Interviewer: What surface of the target does the binder cover?

Designer: A largely acidic patch of loops and helices, with some exposed hydrophobic side chains, on the glycine cleavage system H protein from Desulfuromonadales. The structures and binding effects here are all computed estimates, untested by experiment.

Interviewer: The target sequence is: MEIPEELLYTEEHLWLLVEGDTATIGVSEYLQEDLEELTSVELPQTGDLLELGSPMATAESINTLFDFYAPLTGEVLEINDALEDSPEWLHHSPYEDGWLLRMKIEVSAELEDLLESDDYQDFIDGF

The starting design, a 75-residue minibinder, is: QLTEAQEDYIYNKMRIANDLIRKLVKAIEEAEEKGSERGRRRAEKLKSKLAKRLLRARRTLELAERWRAEAAAAQ

Predicted complex (target, then binder):
Amino acid sequence: MEIPEELLYTEEHLWLLVEGDTATIGVSEYLQEDLEELTSVELPQTGDLLELGSPMATAESINTLFDFYAPLTGEVLEINDALEDSPEWLHHSPYEDGWLLRMKIEVSAELEDLLESDDYQDFIDGF
Amino acid sequence: QLTEAQEDYIYNKMRIANDLIRKLVKAIEEAEEKGSERGRRRAEKLKSKLAKRLLRARRTLELAERWRAEAAAAQ
């Protein structure tokens, strides 16, 4: 399983690419098998204000809904419109084409709970 | 009072933290019981991980208190 070193992670298996005061958010490869056979991905809209822990996105398969919650507080700057027609990129290309959204980082203190790659590896291994 | 989403977020974060903290404490005790130098080194590594988990759990509780204060101020 790939865990890119330049990304930050959550215990809910989101990845974040932090660039200045913005973050790009996606779903890590850890959930790849759980995200097979997706039929749809529901995203927020540009301009929406996300609050830490609030509902952010939903992926749907034939049998299951996968809810994703906001890892940070801030305004949605951009969504990956391609997921509307190509939800399979979420599991085929989790770190490139399968990103969910970009958002502004309005509460920088929230970054303190994000895991660096080594800490995320430890979490996956049970520590 | 917290919203349902806020309660679910805090509950899940604390559930994960408590489970990991219990596992780490047990592993540290087992490593120290051996009395060997290898056991001592293992225990020190695990204590570093435990400290990170305790700090994260503390920040989760502080977040819950902050959310409760915000809800009270909105009354």

Does the binder replacement K52R improve predicted binding?

Designer: No, it makes predicted binding worse. K52, on binder helix 2, forms a salt bridge with target D119. Arginine keeps the charge, yet this candidate has no reliable docked arrangement, so charge alone may not be enough here.

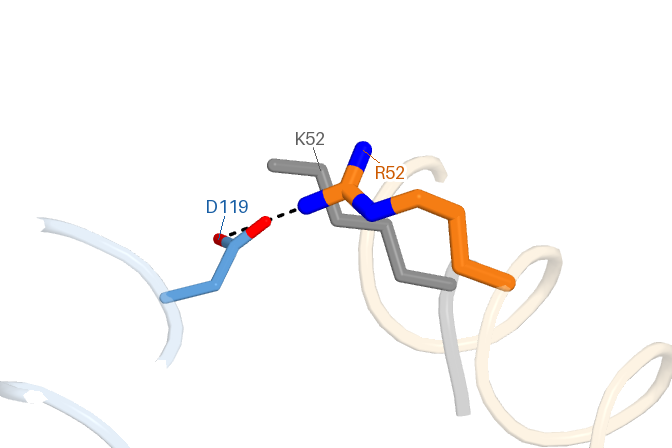
K52R beside target D119, with the old side chain gray, the new one orange and target residues blue. Throughout, dashed lines are the polar contacts of just the one model drawn; some don't hold up in repeat predictions, and the text doesn't count them.

Interviewer: Should we expect A5S to be a downgrade from the running best?

Designer: No, a predicted upgrade, and it carries forward. On helix 1, A5 only grazes target G53, while serine also brushes S54 and P55. A small polar group may suit this loop, though such light contacts hardly explain the gain.

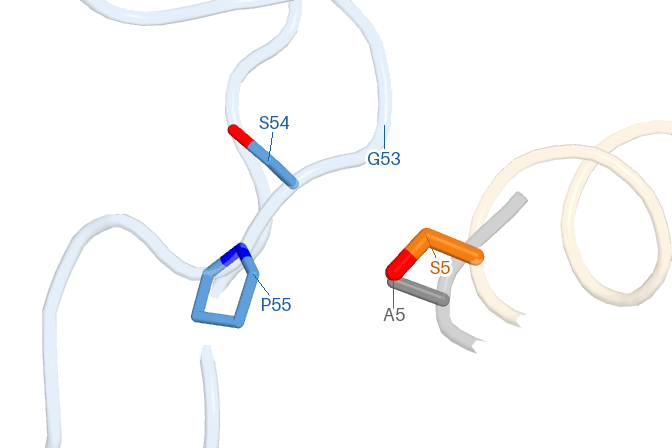
A5S beside target G53, S54 and P55.

Interviewer: Does R53W bring stronger modeled binding than the running best?

Designer: No, it's predicted to be about equal, so R53 stays. This helix 2 arginine pairs with target E11 and hydrogen-bonds to the backbone of F127. Tryptophan instead lies against target E11, L115 and F123, while binder R56 switches its salt bridge from E11 to D119. The new packing may offset the lost polar contacts.

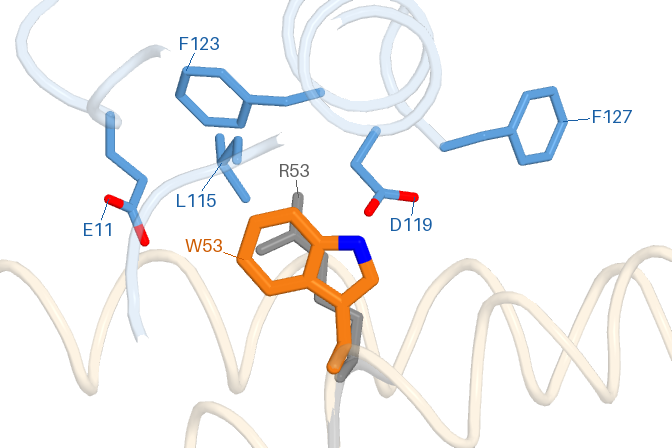
R53W with target E11, L115, D119, F123 and F127.

Interviewer: Would K52N hurt how the binder sticks in the model?

Designer: Yes, it's predicted to hurt. The shorter, neutral asparagine hardly reaches target D119, and the salt bridge goes, although binder S5 gains a hydrogen bond to the target's G53 backbone. With arginine also worse, lysine seems to have a suitable combination of charge and shape.

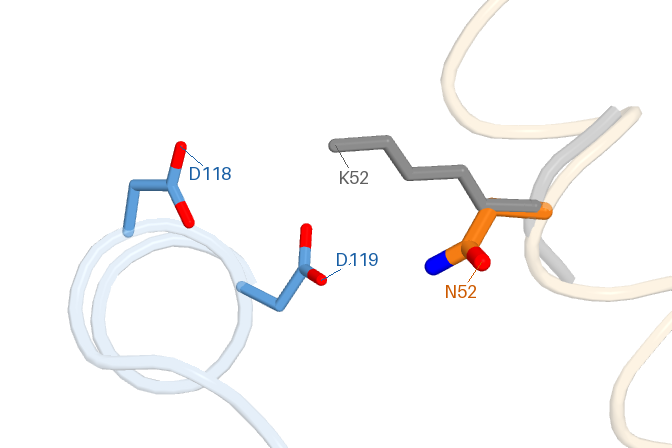
K52N near target D118 and D119.

Interviewer: Does L20Q with R56E retain, exceed or fall short of the running best's predicted binding?

Designer: It falls far short, with no dependable pose in the model. L20, on helix 1, rests on target F123 and F127. R56 pairs with target E11, hydrogen-bonds to the D113 backbone and lies against L115. Making a hydrophobic contact polar and putting an acid among acids could each be costly.

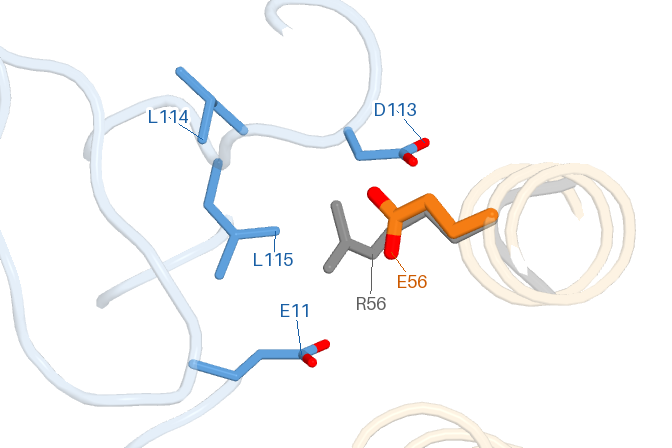
R56E with target E11, D113, L114 and L115.

Interviewer: Is the candidate with R56F and R59K predicted to bind more tightly or more loosely?

Designer: Much more loosely, and the model can't place it with confidence. Phenylalanine cannot supply R56's polar contacts, and lysine may not reproduce R59's hydrogen bond to the target's E112 backbone. Their shares of the loss can't be separated.

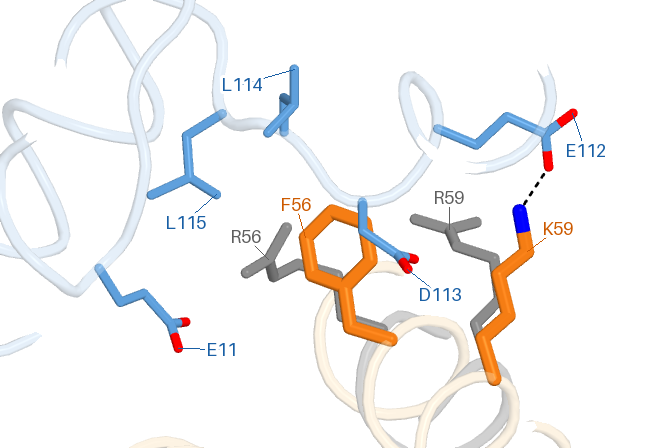
R56F and R59K with target E11, E112, D113, L114 and L115.

Interviewer: Do L20I, A27I and R53E together improve predicted binding?

Designer: No, they worsen it in the model. Both isoleucines keep their predecessors' packing, I20 on target F123 and F127, and I27 on F127. But E53 puts a negative charge near target E11, where arginine made a salt bridge. Repulsion is a plausible cause, despite new links from binder K23 to target G126 and binder K49 to target D119.

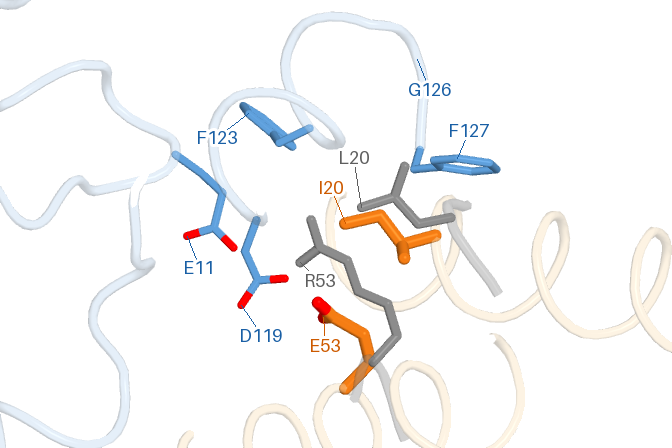
L20I and R53E with target E11, D119, F123, G126 and F127.

Interviewer: Should N12M, L24I and R53W count as a predicted downgrade?

Designer: No, essentially a lateral move in the model, and none is kept. On helix 1, M12 trades a hydrogen bond to target E12 for packing, and I24 stays on target F127. W53 gives up arginine's polar contacts and leans on target L115. Binder R56 again moves from target E11 to D119, and L20 leaves the phenylalanines, so a rearranged interface fares about as well.

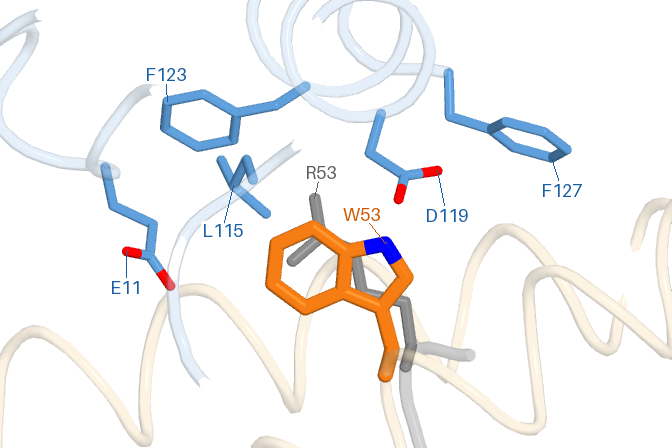
R53W with target E11, L115, D119, F123 and F127.

Interviewer: Do L24I, K52P and R59E bring stronger modeled binding?

Designer: No, predicted binding weakens greatly, and no trustworthy pose emerges. Position 24's packing on target F127 survived isoleucine before, so the others are likelier culprits. Proline removes the charge facing target D119 and can disrupt helix 2, while glutamate replaces the hydrogen-bond donor facing target E112 with another acid.

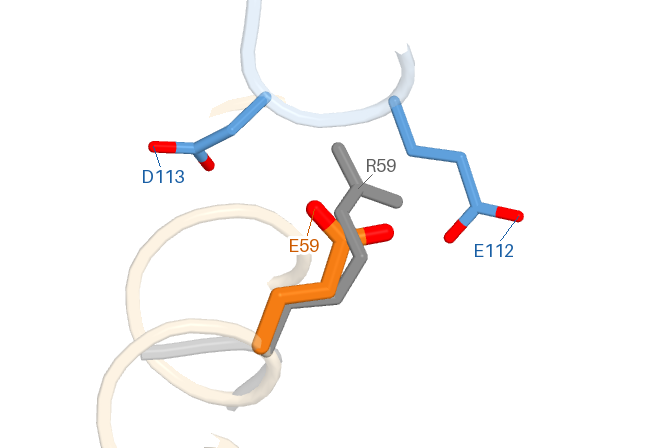
R59E near target E112 and D113, with the variant laid onto the earlier design's pose.

Interviewer: Would K49R with L63R hurt predicted binding?

Designer: No, it should help, and both helix 2 replacements carry forward. R49 keeps lysine's salt bridge with target D122 and adds packing on D122 and F127. R63 still lies against target L52, as leucine did, but also pairs with D113. Arginine's hydrocarbon stem and charged tip seem suited to such mixed surfaces. Binder K13 also gains a salt bridge with target E12.

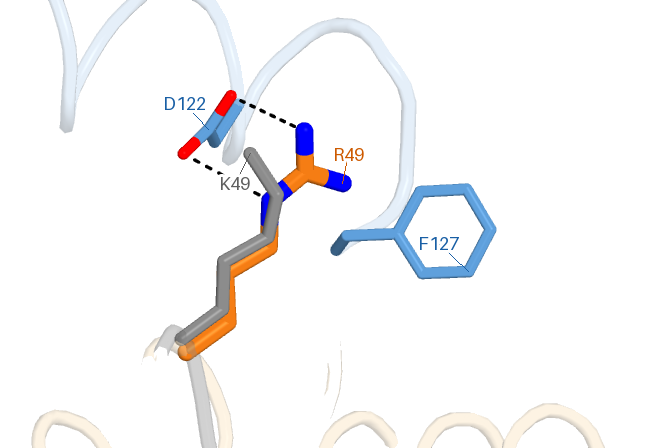
K49R with target D122 and F127.

Interviewer: Does a candidate with R49K, R53Y and R63L retain, exceed or fall short of that predicted binding?

Designer: It falls far short in the model. The reversions give up packing at position 49 and position 63's salt bridge with target D113. Tyrosine loses R53's pairing with target E11 and only skims L115, D119 and F123. It may compensate less well than tryptophan, but the reversions cloud that comparison.

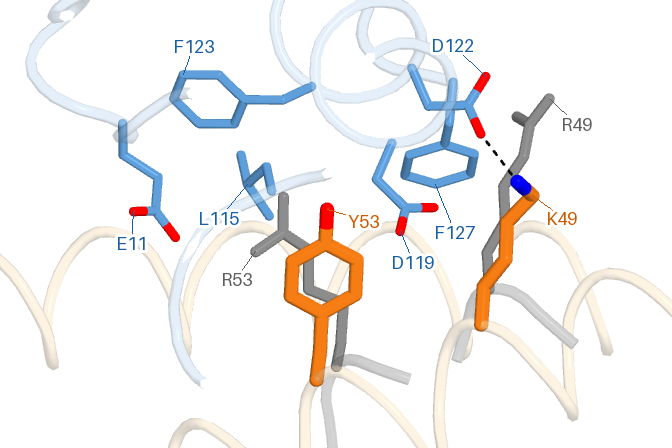
R49K and R53Y with target E11, L115, D119, D122, F123 and F127.

Interviewer: With S5N, Y9R and R53Q, is the binder expected to be tighter or looser?

Designer: Far looser by prediction, with no convincing placement. On helix 1, S5 brushes the target loop from G53 to P55, and Y9 covers target L52 and G53. This candidate enlarges the former, removes the latter's ring and takes away the charge at 53 that pairs with target E11. Any of these could contribute.

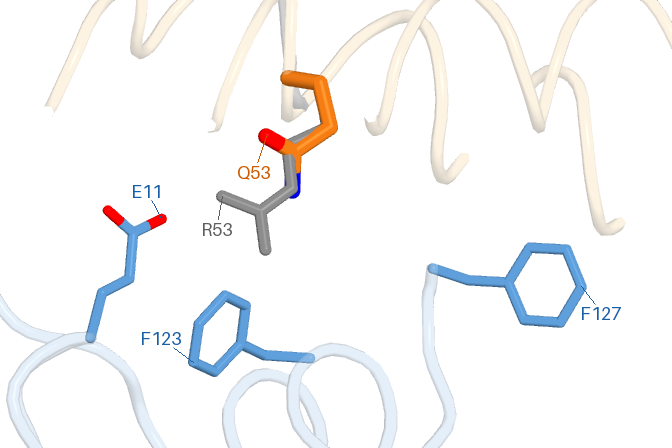
R53Q near target E11, F123 and F127, with the variant laid onto the earlier design's pose.

Interviewer: Do Y9T, L20Y and L24M improve predicted binding?

Designer: No, they make it much worse in the model, and the pose is uncertain. Threonine may be too short to cover target L52 and G53. Tyrosine and methionine change the shapes that meet target F123 and F127, and might fit less well than the leucines.

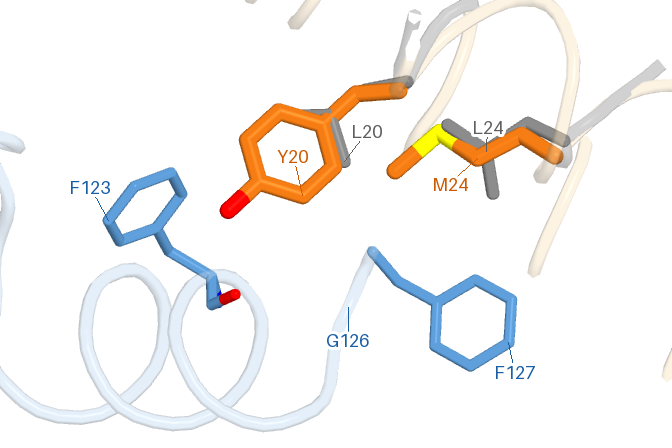
L20Y and L24M near target F123, G126 and F127, with the variant laid onto the earlier design's pose.

Interviewer: Should we expect D8R, R49K and E70R to be a downgrade?

Designer: No, a predicted upgrade, and all three carry forward. D8, on helix 1, has no lasting target contact, whereas R8 hydrogen-bonds to the target's G53 backbone and rests on Y69. K49 lets go of target F127 but still pairs with D122. Position 70, on helix 2, makes no persistent contact either way. R8's contacts may explain the gain, as may shedding acids near an acidic target, but neither is isolated.

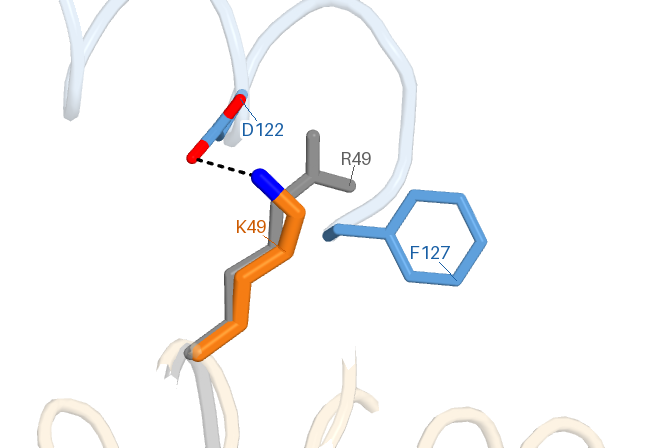
R49K with target D122 and F127.

Interviewer: Does W67R bring stronger modeled binding than the running best?

Designer: No, predicted binding weakens sharply. W67, on helix 2, covers target L52, while arginine pairs with target E51 instead. Binder Q6 also gains a hydrogen bond to E51, but binder R8 and I16 lose their packing on target Y69 and E11. The new polar contacts apparently can't replace the large ring.

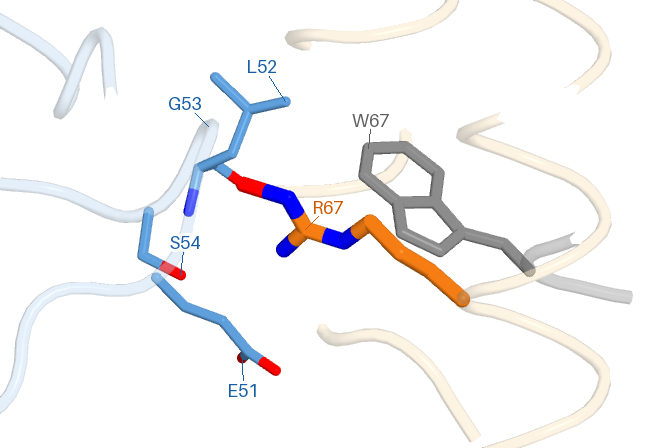
W67R with target E51, L52, G53 and S54.

Interviewer: Would K13R, R56L and R63E hurt predicted binding?

Designer: Yes, they're predicted to hurt badly, leaving no reliable pose. K13, on helix 1, pairs with target E11 and E12, and arginine at least keeps its charge. Leucine might preserve R56's packing on target L115, but not its hydrogen bond to the D113 backbone. Glutamate at 63 would probably repel that same aspartate.

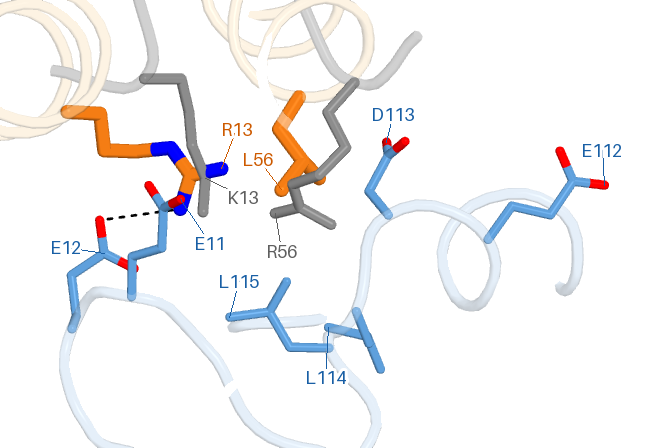
R56L and K13R with target E11, E12, E112, D113, L114 and L115.

Interviewer: Does the combination of K13Q, R56L and R63G retain, exceed or fall short of the running best's predicted binding?

Designer: It falls far short, again without a credible modeled pose. Glutamine removes the charge facing target E11 and E12, and glycine removes the side chain spanning target L52 and D113. Every candidate lacking R56 fares much worse, suggesting its hydrogen bond matters, though each has other replacements too.

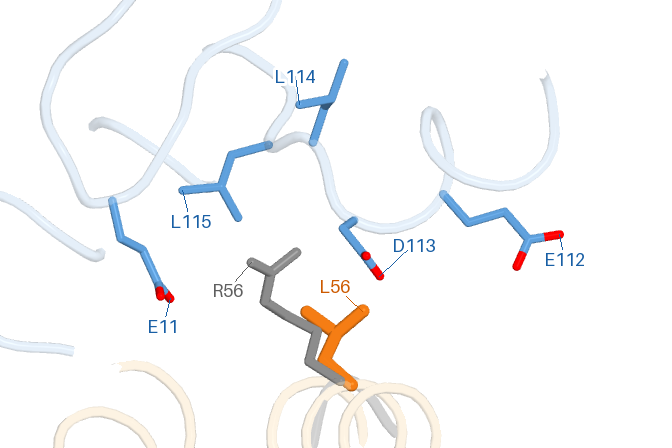
R56L near target E11, E112, D113, L114 and L115, with the variant laid onto the earlier design's pose.

Interviewer: Is L24I with W67R predicted to be tighter or looser?

Designer: Much looser, and the model can't settle its position. L24 normally meets target F127, and W67 covers target L52. Since W67R alone causes a large predicted loss, losing that ring could be explanation enough.

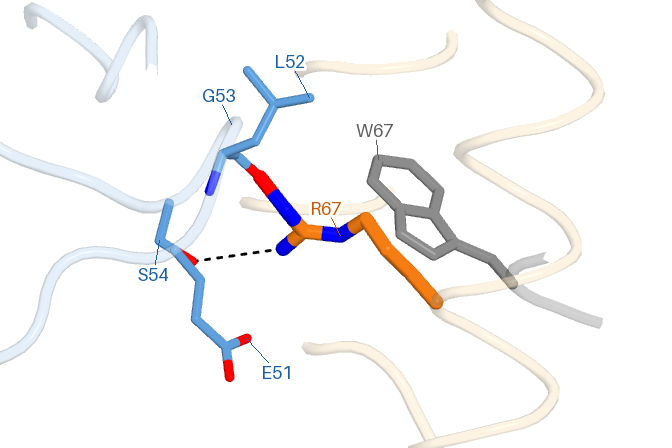
W67R with target E51, L52, G53 and S54.

Interviewer: Does L24I alone improve predicted binding?

Designer: No, it's roughly neutral in the model, so leucine stays. Isoleucine keeps the packing on target F127, and binder L20 adds contact with target G126. Either side chain seems adequate, which supports W67R as the main cause of the previous loss.

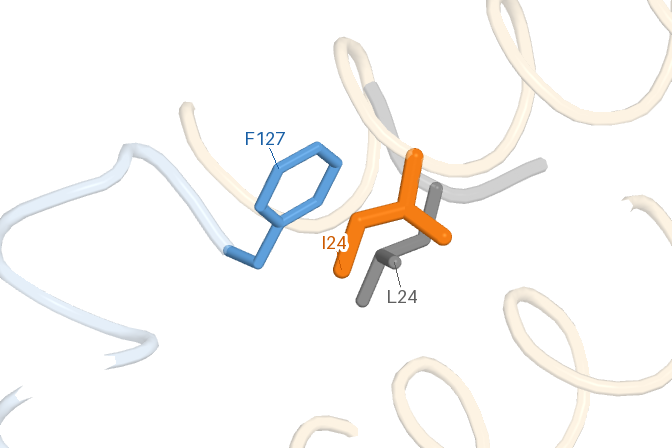
L24I beside target F127.

Interviewer: Which design is best overall?

Designer: The one carrying A5S, D8R, L63R and E70R, with position 49 back to lysine. It has a confidently modeled interface and is predicted to bind far better than the start.

Its sequence is: QLTESQERYIYNKMRIANDLIRKLVKAIEEAEEKGSERGRRRAEKLKSKLAKRLLRARRTLERAERWRARAAAAQ

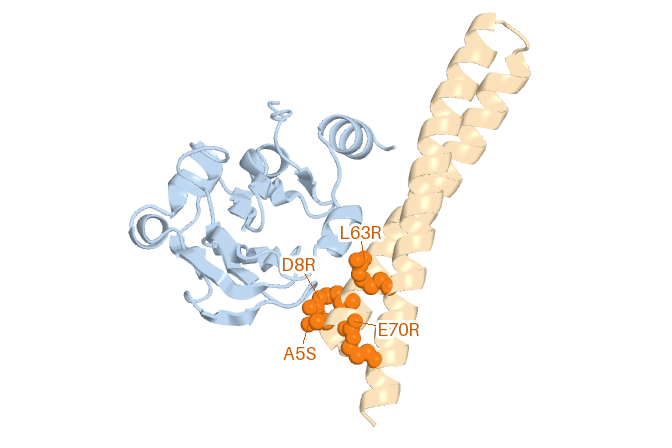
The whole final complex, with the target pale blue, the binder pale orange and side chains that differ from the start as orange spheres.

Interviewer: What does this target want from a binder?

Designer: The predictions favor positive side chains facing its acids: binder K13 at target E11 and E12, lysine or arginine at 49 for D122, and specifically K52 at D119. Binder R53 pairs with target E11, though tryptophan does about as well through packing. Binder R56 and R59 supply hydrogen bonds to the target backbone at D113 and E112, and R63 spans L52 and D113.

They also favor covering the hydrophobic spots, with binder Y9 and W67 on target L52, binder L20 on target F123 and F127, and leucine or isoleucine at 24. Near the target's G53 loop, the best design has a small serine at 5 and an arginine at 8 that also reaches target Y69.

The predictions argue against arginine or asparagine at 52 and against trading W67 for arginine. Less certainly, since those replacements come in groups, they disfavor acids at 53, 56, 59 or 63, proline within helix 2, and the loss of Y9 or R56.